The starting design was a nanobody set against the protein component of ribonuclease P from Bacteroidota. Residues are numbered sequentially along each chain, without an antibody numbering scheme. All structures and binding effects described here were computed, and none should be taken as an experimental result.

Target sequence: MWIEKTIPIKMNKVSTLNRLKGKELIDALFRKGTVRRSKHLLLKVLEAKESETVLYVGVSVPKRNFKRAVDRNKIKRQLRIALKNAEENIPFSGACMLIYTGRKHPLTSELVEGVKELFGQSNSVD

Starting nanobody: QVQLQESGGGLVQAGGSLRLSCAASGRDSGFDAMGWFRQAPGKEREFVAAVNWDSGSTYYADSVKGRFTISRDNAKNTVFLQMNSLKPEDTAVYYCAGSYLGIRLRSPNWYFYWGKGTQVTVSS

The two are predicted to dock like this:
Amino acid sequence: MWIEKTIPIKMNKVSTLNRLKGKELIDALFRKGTVRRSKHLLLKVLEAKESETVLYVGVSVPKRNFKRAVDRNKIKRQLRIALKNAEENIPFSGACMLIYTGRKHPLTSELVEGVKELFGQSNSVD
Amino acid sequence: QVQLQESGGGLVQAGGSLRLSCAASGRDSGFDAMGWFRQAPGKEREFVAAVNWDSGSTYYADSVKGRFTISRDNAKNTVFLQMNSLKPEDTAVYYCAGSYLGIRLRSPNWYFYWGKGTQVTVSS
Repeated sequence: MWIEKTIPIKMNKVSTLNRLKGKELIDALFRKGTVRRSKHLLLKVLEAKESETVLYVGVSVPKRNFKRAVDRNKIKRQLRIALKNAEENIPFSGACMLIYTGRKHPLTSELVEGVKELFGQSNSVD
Repeated sequence: QVQLQESGGGLVQAGGSLRLSCAASGRDSGFDAMGWFRQAPGKEREFVAAVNWDSGSTYYADSVKGRFTISRDNAKNTVFLQMNSLKPEDTAVYYCAGSYLGIRLRSPNWYFYWGKGTQVTVSS
């Protein structure tokens, strides 16, 4: 028996990825957003409810796990690459923050898989 | 995956003391901040105290300043809440919480993991 290939449905609501900035938007993201989890990744998501096609994206790496800024900045770049590799399959617009919670340097391929897993999760019932 | 386990709750007379402990364990338990919140029946969960793990900075609700002390044990991924001069108004379920962000530690919305809580009851 063959595993059926999923027929692509246009789930992608995003045409533009911008950096998440601004205290007000970040505050709203954390007050109203929902959390999705995968191995070593957390995603906080505030979905836009209109036909908005912009997603504002933030990335973070905890200082306790990576004390040197050079290490944190490398992982942040990897997170952004993982987001770009998955951008054609983003099922929401609005704002999000992606957090790497692991203690070891990840492979970019691992982050790509994790981001795709997070995007495949549905939100909890509102 | 991440577990927060509170201990040290119980019944104590007004004026007494209790020491709460919270151990973080499991994958990804390296939080940038940990805090204590409490919830009395019919009330919203309120901030009690927090510590920023990297800087060691501590934060307290006005209602507990001078009576409660938060501390940490880096080697054991554990935070403590020493509660002195307890009052009946301190009666609540006390929750431990962890955040991967070291900012805005007074807001429960910035914490990603929560313990099950431990009951503290202060009687006259």

CDR3 lay across a target helix bearing I26, F30 and R31 and reached the strand residues R37, L42 and I99. In CDR1, D28 hydrogen-bonded to target H40 and T101, and D32 to the backbone of target K63 and R64. The nanobody's W53 and framework N77 also met R64. Each step changed the incumbent, the best design up to that point.

The first step combined R104G and N109Y in CDR3 and was predicted to improve binding. R104 had formed a salt bridge with target D27 but also lay against the like-charged K23, whereas glycine made no steady contact. Y109 packed on target R31 as the asparagine had, probably offering it a broader surface. This step could not separate the two changes, and both were carried forward.

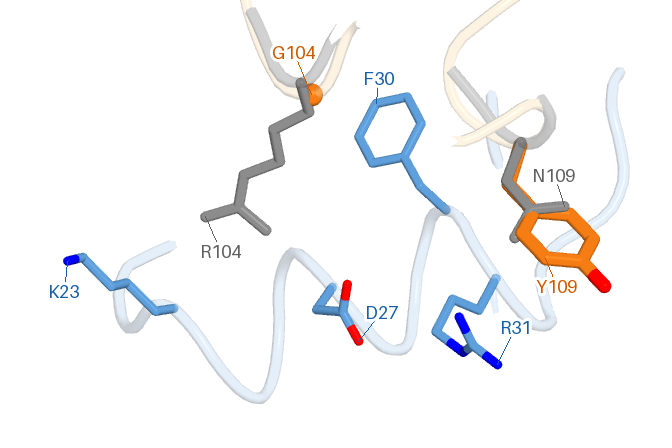
R104G and N109Y near target K23, D27, F30 and R31, with old side chains in gray, new ones in orange and target residues in blue. Here and below, any dashes link polar atoms that lie close in one sampled model; the text follows the consensus of the predictions, so the two can differ.

G30F, in CDR1, left predicted binding about the same. The glycine had only grazed target R64 and N65, and the phenylalanine packed on R64 and R103. The added contact brought no evident benefit, so the incumbent stood.

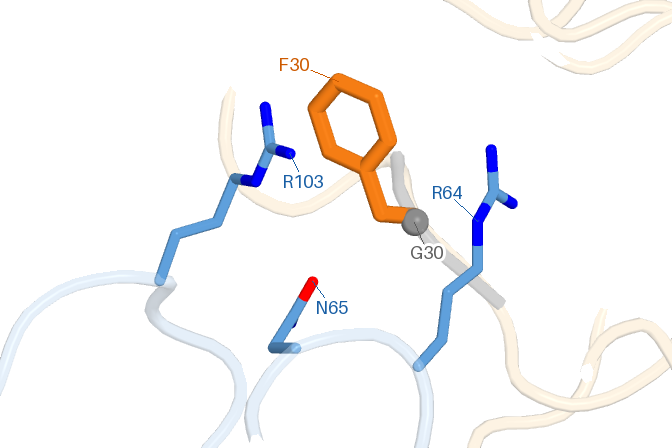
G30F beside target R64, N65 and R103.

Y113Q, in CDR3, also made little difference to predicted binding and was not adopted. The tyrosine had packed on and hydrogen-bonded to target R37, which glutamine scarcely reached, and the nanobody's D54 lost contact with target K63. These interactions appeared dispensable.

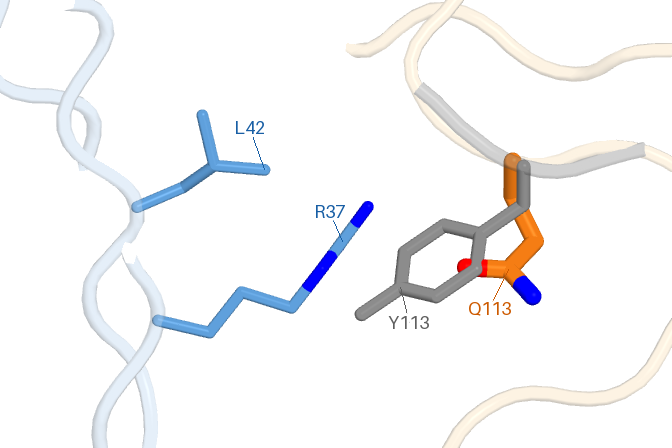
Y113Q with target R37 and L42.

The CDR1 change D32W was predicted to impair binding severely. The aspartate had rested on target P62 and K63 and hydrogen-bonded to the backbone of K63 and R64. With tryptophan, no reliable binding arrangement emerged. A small carboxylate suits exposed backbone NH groups at the start of a positively charged helix, a role an indole probably could not fill.

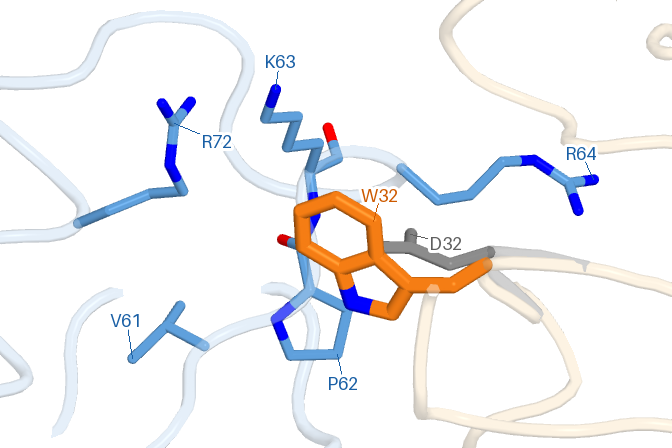
D32W laid onto the incumbent's pose, with target P62, K63 and R64.

For Y109S, the prediction was a large impairment of binding. Tyrosine had packed on target R31, and the serine variant could not be placed with confidence. Serine was presumably too short to cover the arginine's long side chain.

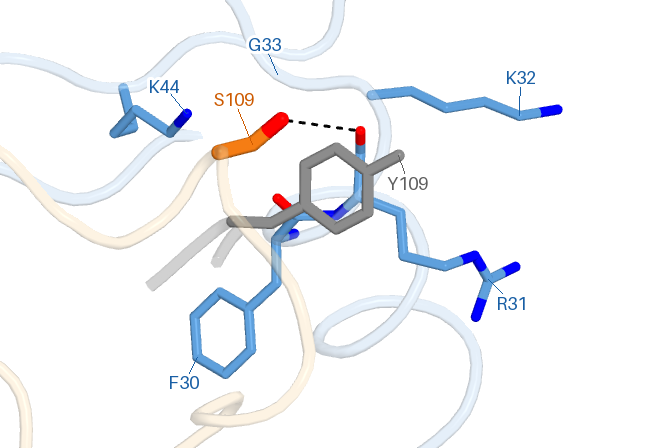
Y109S near target F30 and R31.

D32F was likewise predicted to impair binding greatly, and its position on the target was uncertain. Phenylalanine cannot accept the hydrogen bonds that aspartate had made with the backbone of target K63 and R64, which suggested the same problem as with tryptophan.

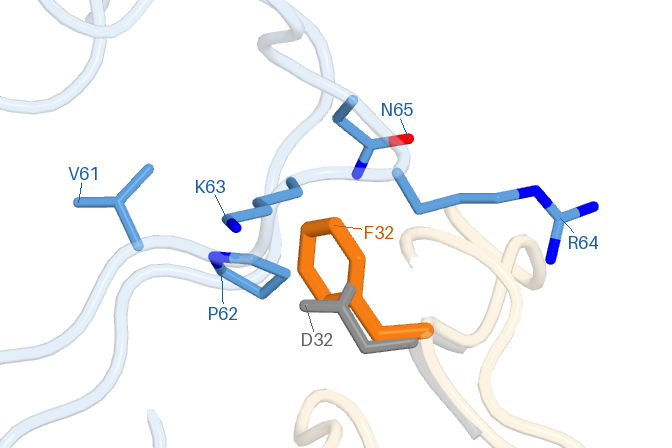
D32F laid onto the incumbent's pose, with target P62, K63 and R64.

W110Y, in CDR3, was predicted to improve binding. Tryptophan had packed on target I26 and F30. Tyrosine gave up I26, stayed on F30 and added a hydrogen bond to target D27, the former partner of the nanobody's R104. A ring with a hydroxyl seemed well matched to this mix of nonpolar and acidic surface. The variant, carrying R104G, N109Y and W110Y, became the incumbent.

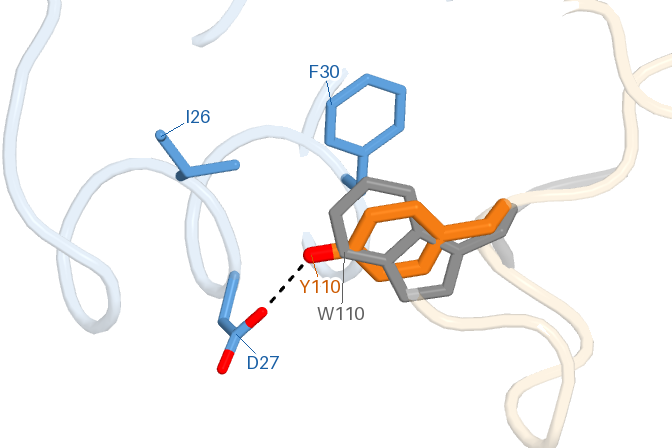
W110Y against target I26, D27 and F30.

Together, D32L and Y109F were predicted to impair binding sharply, and no dependable complex was modelled. Leucine removed the carboxylate that had engaged the backbone of target K63 and R64. Phenylalanine removed the hydroxyl from a ring that now lay on target F30 as well as R31. Given the earlier results at position 32, D32L could have been sufficient, leaving the effect of Y109F unresolved.

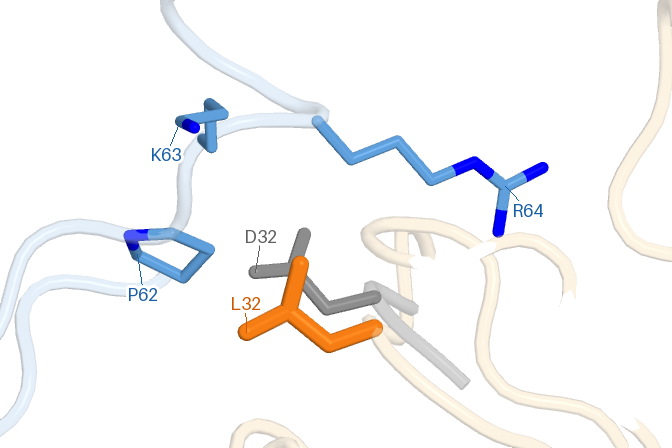
D32L with target P62, K63 and R64.

Pairing Y109N with Y110W was predicted to impair binding heavily. The tyrosines had covered target F30 and R31 and hydrogen-bonded to D27, and without them the nanobody had no well-defined placement. This variant was simply the starting design plus R104G. It differed from the first step's design only at position 109, which pointed to Y109 as necessary for that earlier gain.

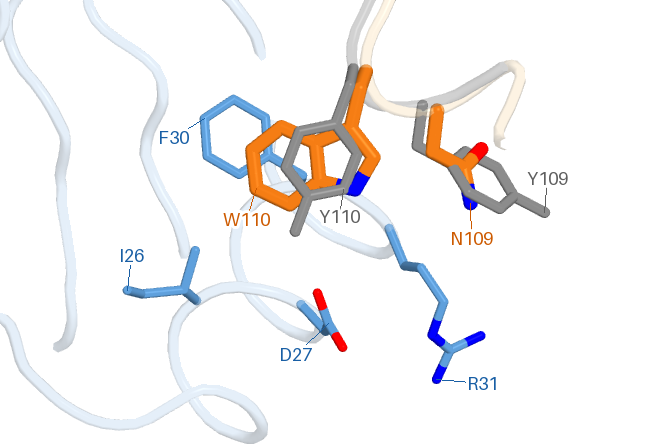
Y109N and Y110W laid onto the incumbent's pose, with target I26, D27, F30 and R31.

A large predicted impairment of binding followed D32R and the CDR2 change W53D, again without a trustworthy arrangement. Arginine replaced the backbone-binding aspartate with a positive charge near target K63 and R64, while W53D removed a ring that had packed on R64. Either could have contributed, and the new acid at position 53 evidently did not compensate.

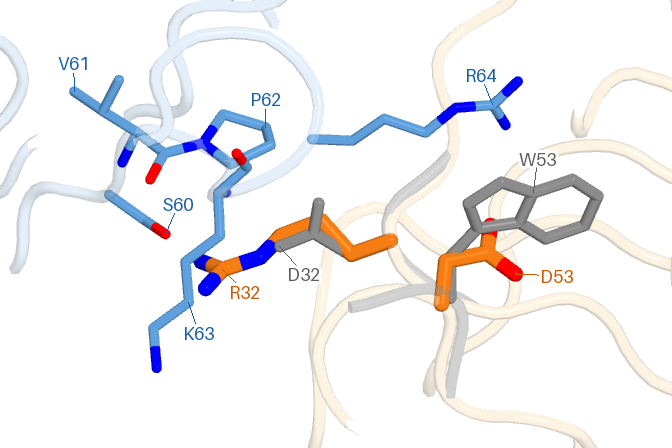
D32R and W53D laid onto the incumbent's pose, with target P62, K63 and R64.

R27S in CDR1, made with Y100M in CDR3, was predicted to impair binding. Serine lost the arginine's packing on target H40. Y100 had lain on target L42, P62, I99 and T101, and methionine kept all but L42, which the nanobody's Y113 now touched. Reduced packing at either position could have been responsible.

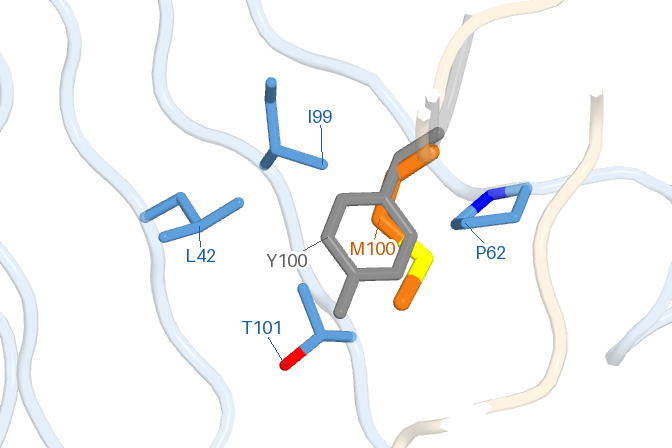
Y100M among target L42, P62, I99 and T101.

On its own, Y100W was predicted to impair binding. Tryptophan still reached target L42, P62 and T101 but no longer I99. The larger ring may have fitted this largely nonpolar patch less closely.

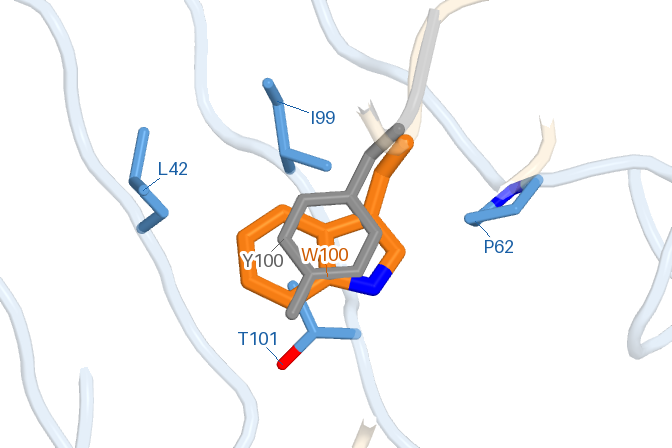
Y100W among target L42, P62, I99 and T101.

The combination of D54W in CDR2 and Y100L was predicted to impair binding markedly. W54 kept the contact with target K63 and added K67, but removed a negative charge beside these lysines. L100 held target P62 and I99 while losing L42 and T101. The nanobody's R27 and D28 also came away from target H40, so the cost may have extended beyond the changed positions.

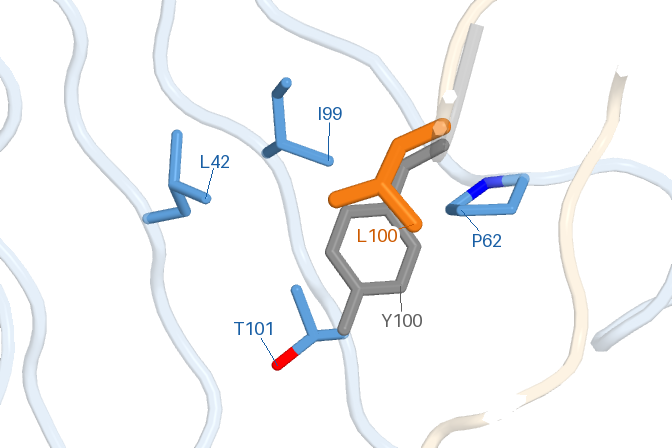
Y100L with target L42, P62, I99 and T101.

Y100D was predicted to impair binding drastically, leaving no convincing placement. A short, charged side chain was probably a poor substitute for a ring on target L42, P62 and I99, despite the basic residues nearby.

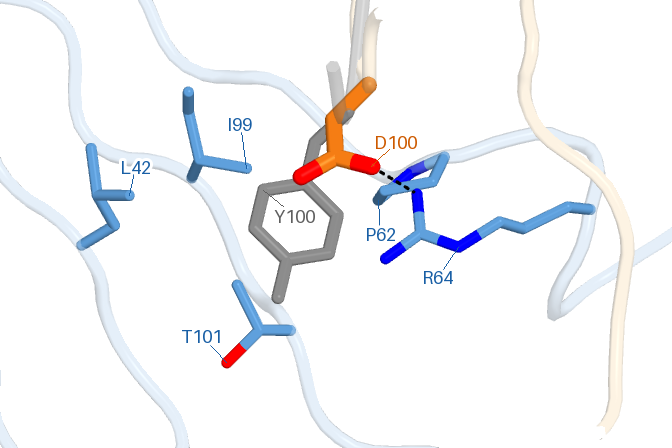
Y100D near target L42, P62, R64, I99 and T101.

With Y100H, predicted binding was essentially unchanged, and the incumbent was retained. Histidine packed only on target T101, and the nanobody's D32 lost its packing on K63. Meanwhile, its F112 gained target V35 and its Y113 gained L42, which may have compensated. A modest, flat ring seemed acceptable here, although the contacts alone did not explain why histidine fared better than tryptophan.

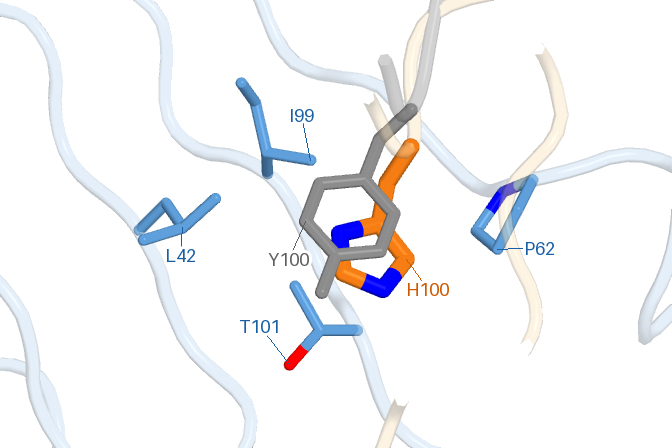
Y100H with target L42, P62, I99 and T101.

The CDR1 change D28G was predicted to impair binding. Aspartate had packed on and hydrogen-bonded to target H40 and T101, whereas glycine merely brushed T101. The nanobody's L101 also lost contact with target I99. The carboxylate probably helped hold CDR1 against these target loops.

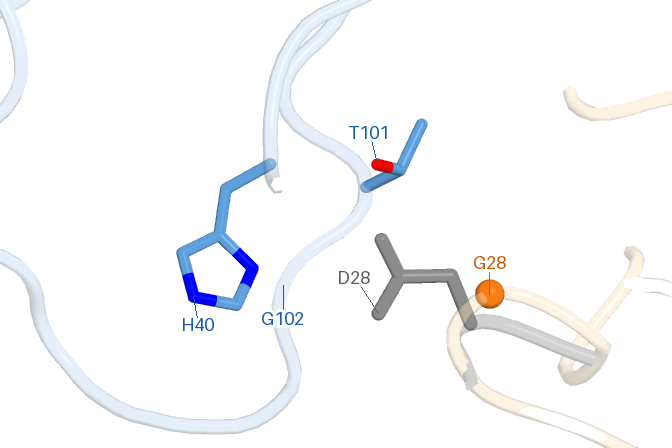
D28G beside target H40, T101 and G102.

Introduced together, G30I and D54Y were predicted to impair binding. Isoleucine packed on target R64, N65 and R103, where glycine had made little contact, and tyrosine stayed on target K63. Loss of the acid beside that lysine, or a branched residue straining CDR1, could have outweighed the extra packing. Neither change was tested alone.

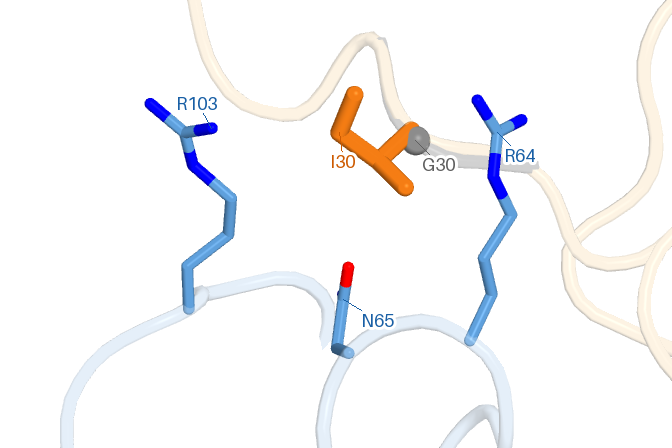
G30I with target R64, N65 and R103.

The best design overall carried R104G, N109Y and W110Y. It had a confidently modelled interface and was predicted to improve binding greatly over the start.

Final nanobody: QVQLQESGGGLVQAGGSLRLSCAASGRDSGFDAMGWFRQAPGKEREFVAAVNWDSGSTYYADSVKGRFTISRDNAKNTVFLQMNSLKPEDTAVYYCAGSYLGIGLRSPYYYFYWGKGTQVTVSS

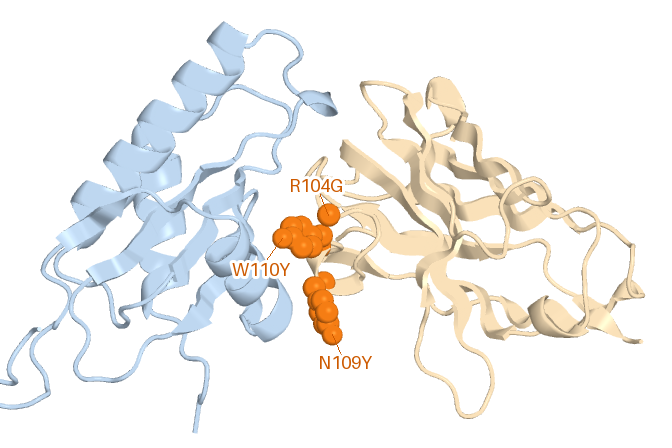
The final complex, with the target in pale blue, the nanobody in pale orange and side chains that differ from the start as orange spheres.

For this target, the predictions favored aromatic CDR3 residues on the helix bearing F30 and R31. Tyrosine suited nanobody position 109, and also position 110, where it could hydrogen-bond to target D27. Position 100 was best served by a medium-sized ring, tyrosine or histidine, facing the patch formed by target L42, P62, I99 and T101. In CDR1, aspartate was favored at position 32 for the backbone of target K63 and R64, and at position 28 for target H40 and T101. The nanobody's L101 and F112 packed on target F30 and I99 but were never varied.

The predictions argued against replacing either of those aspartates, against small polar residues at position 109, and against aspartate or tryptophan at position 100. Position 113 tolerated glutamine, and added bulk at positions 30 and 54 brought no predicted gain in any design that carried it.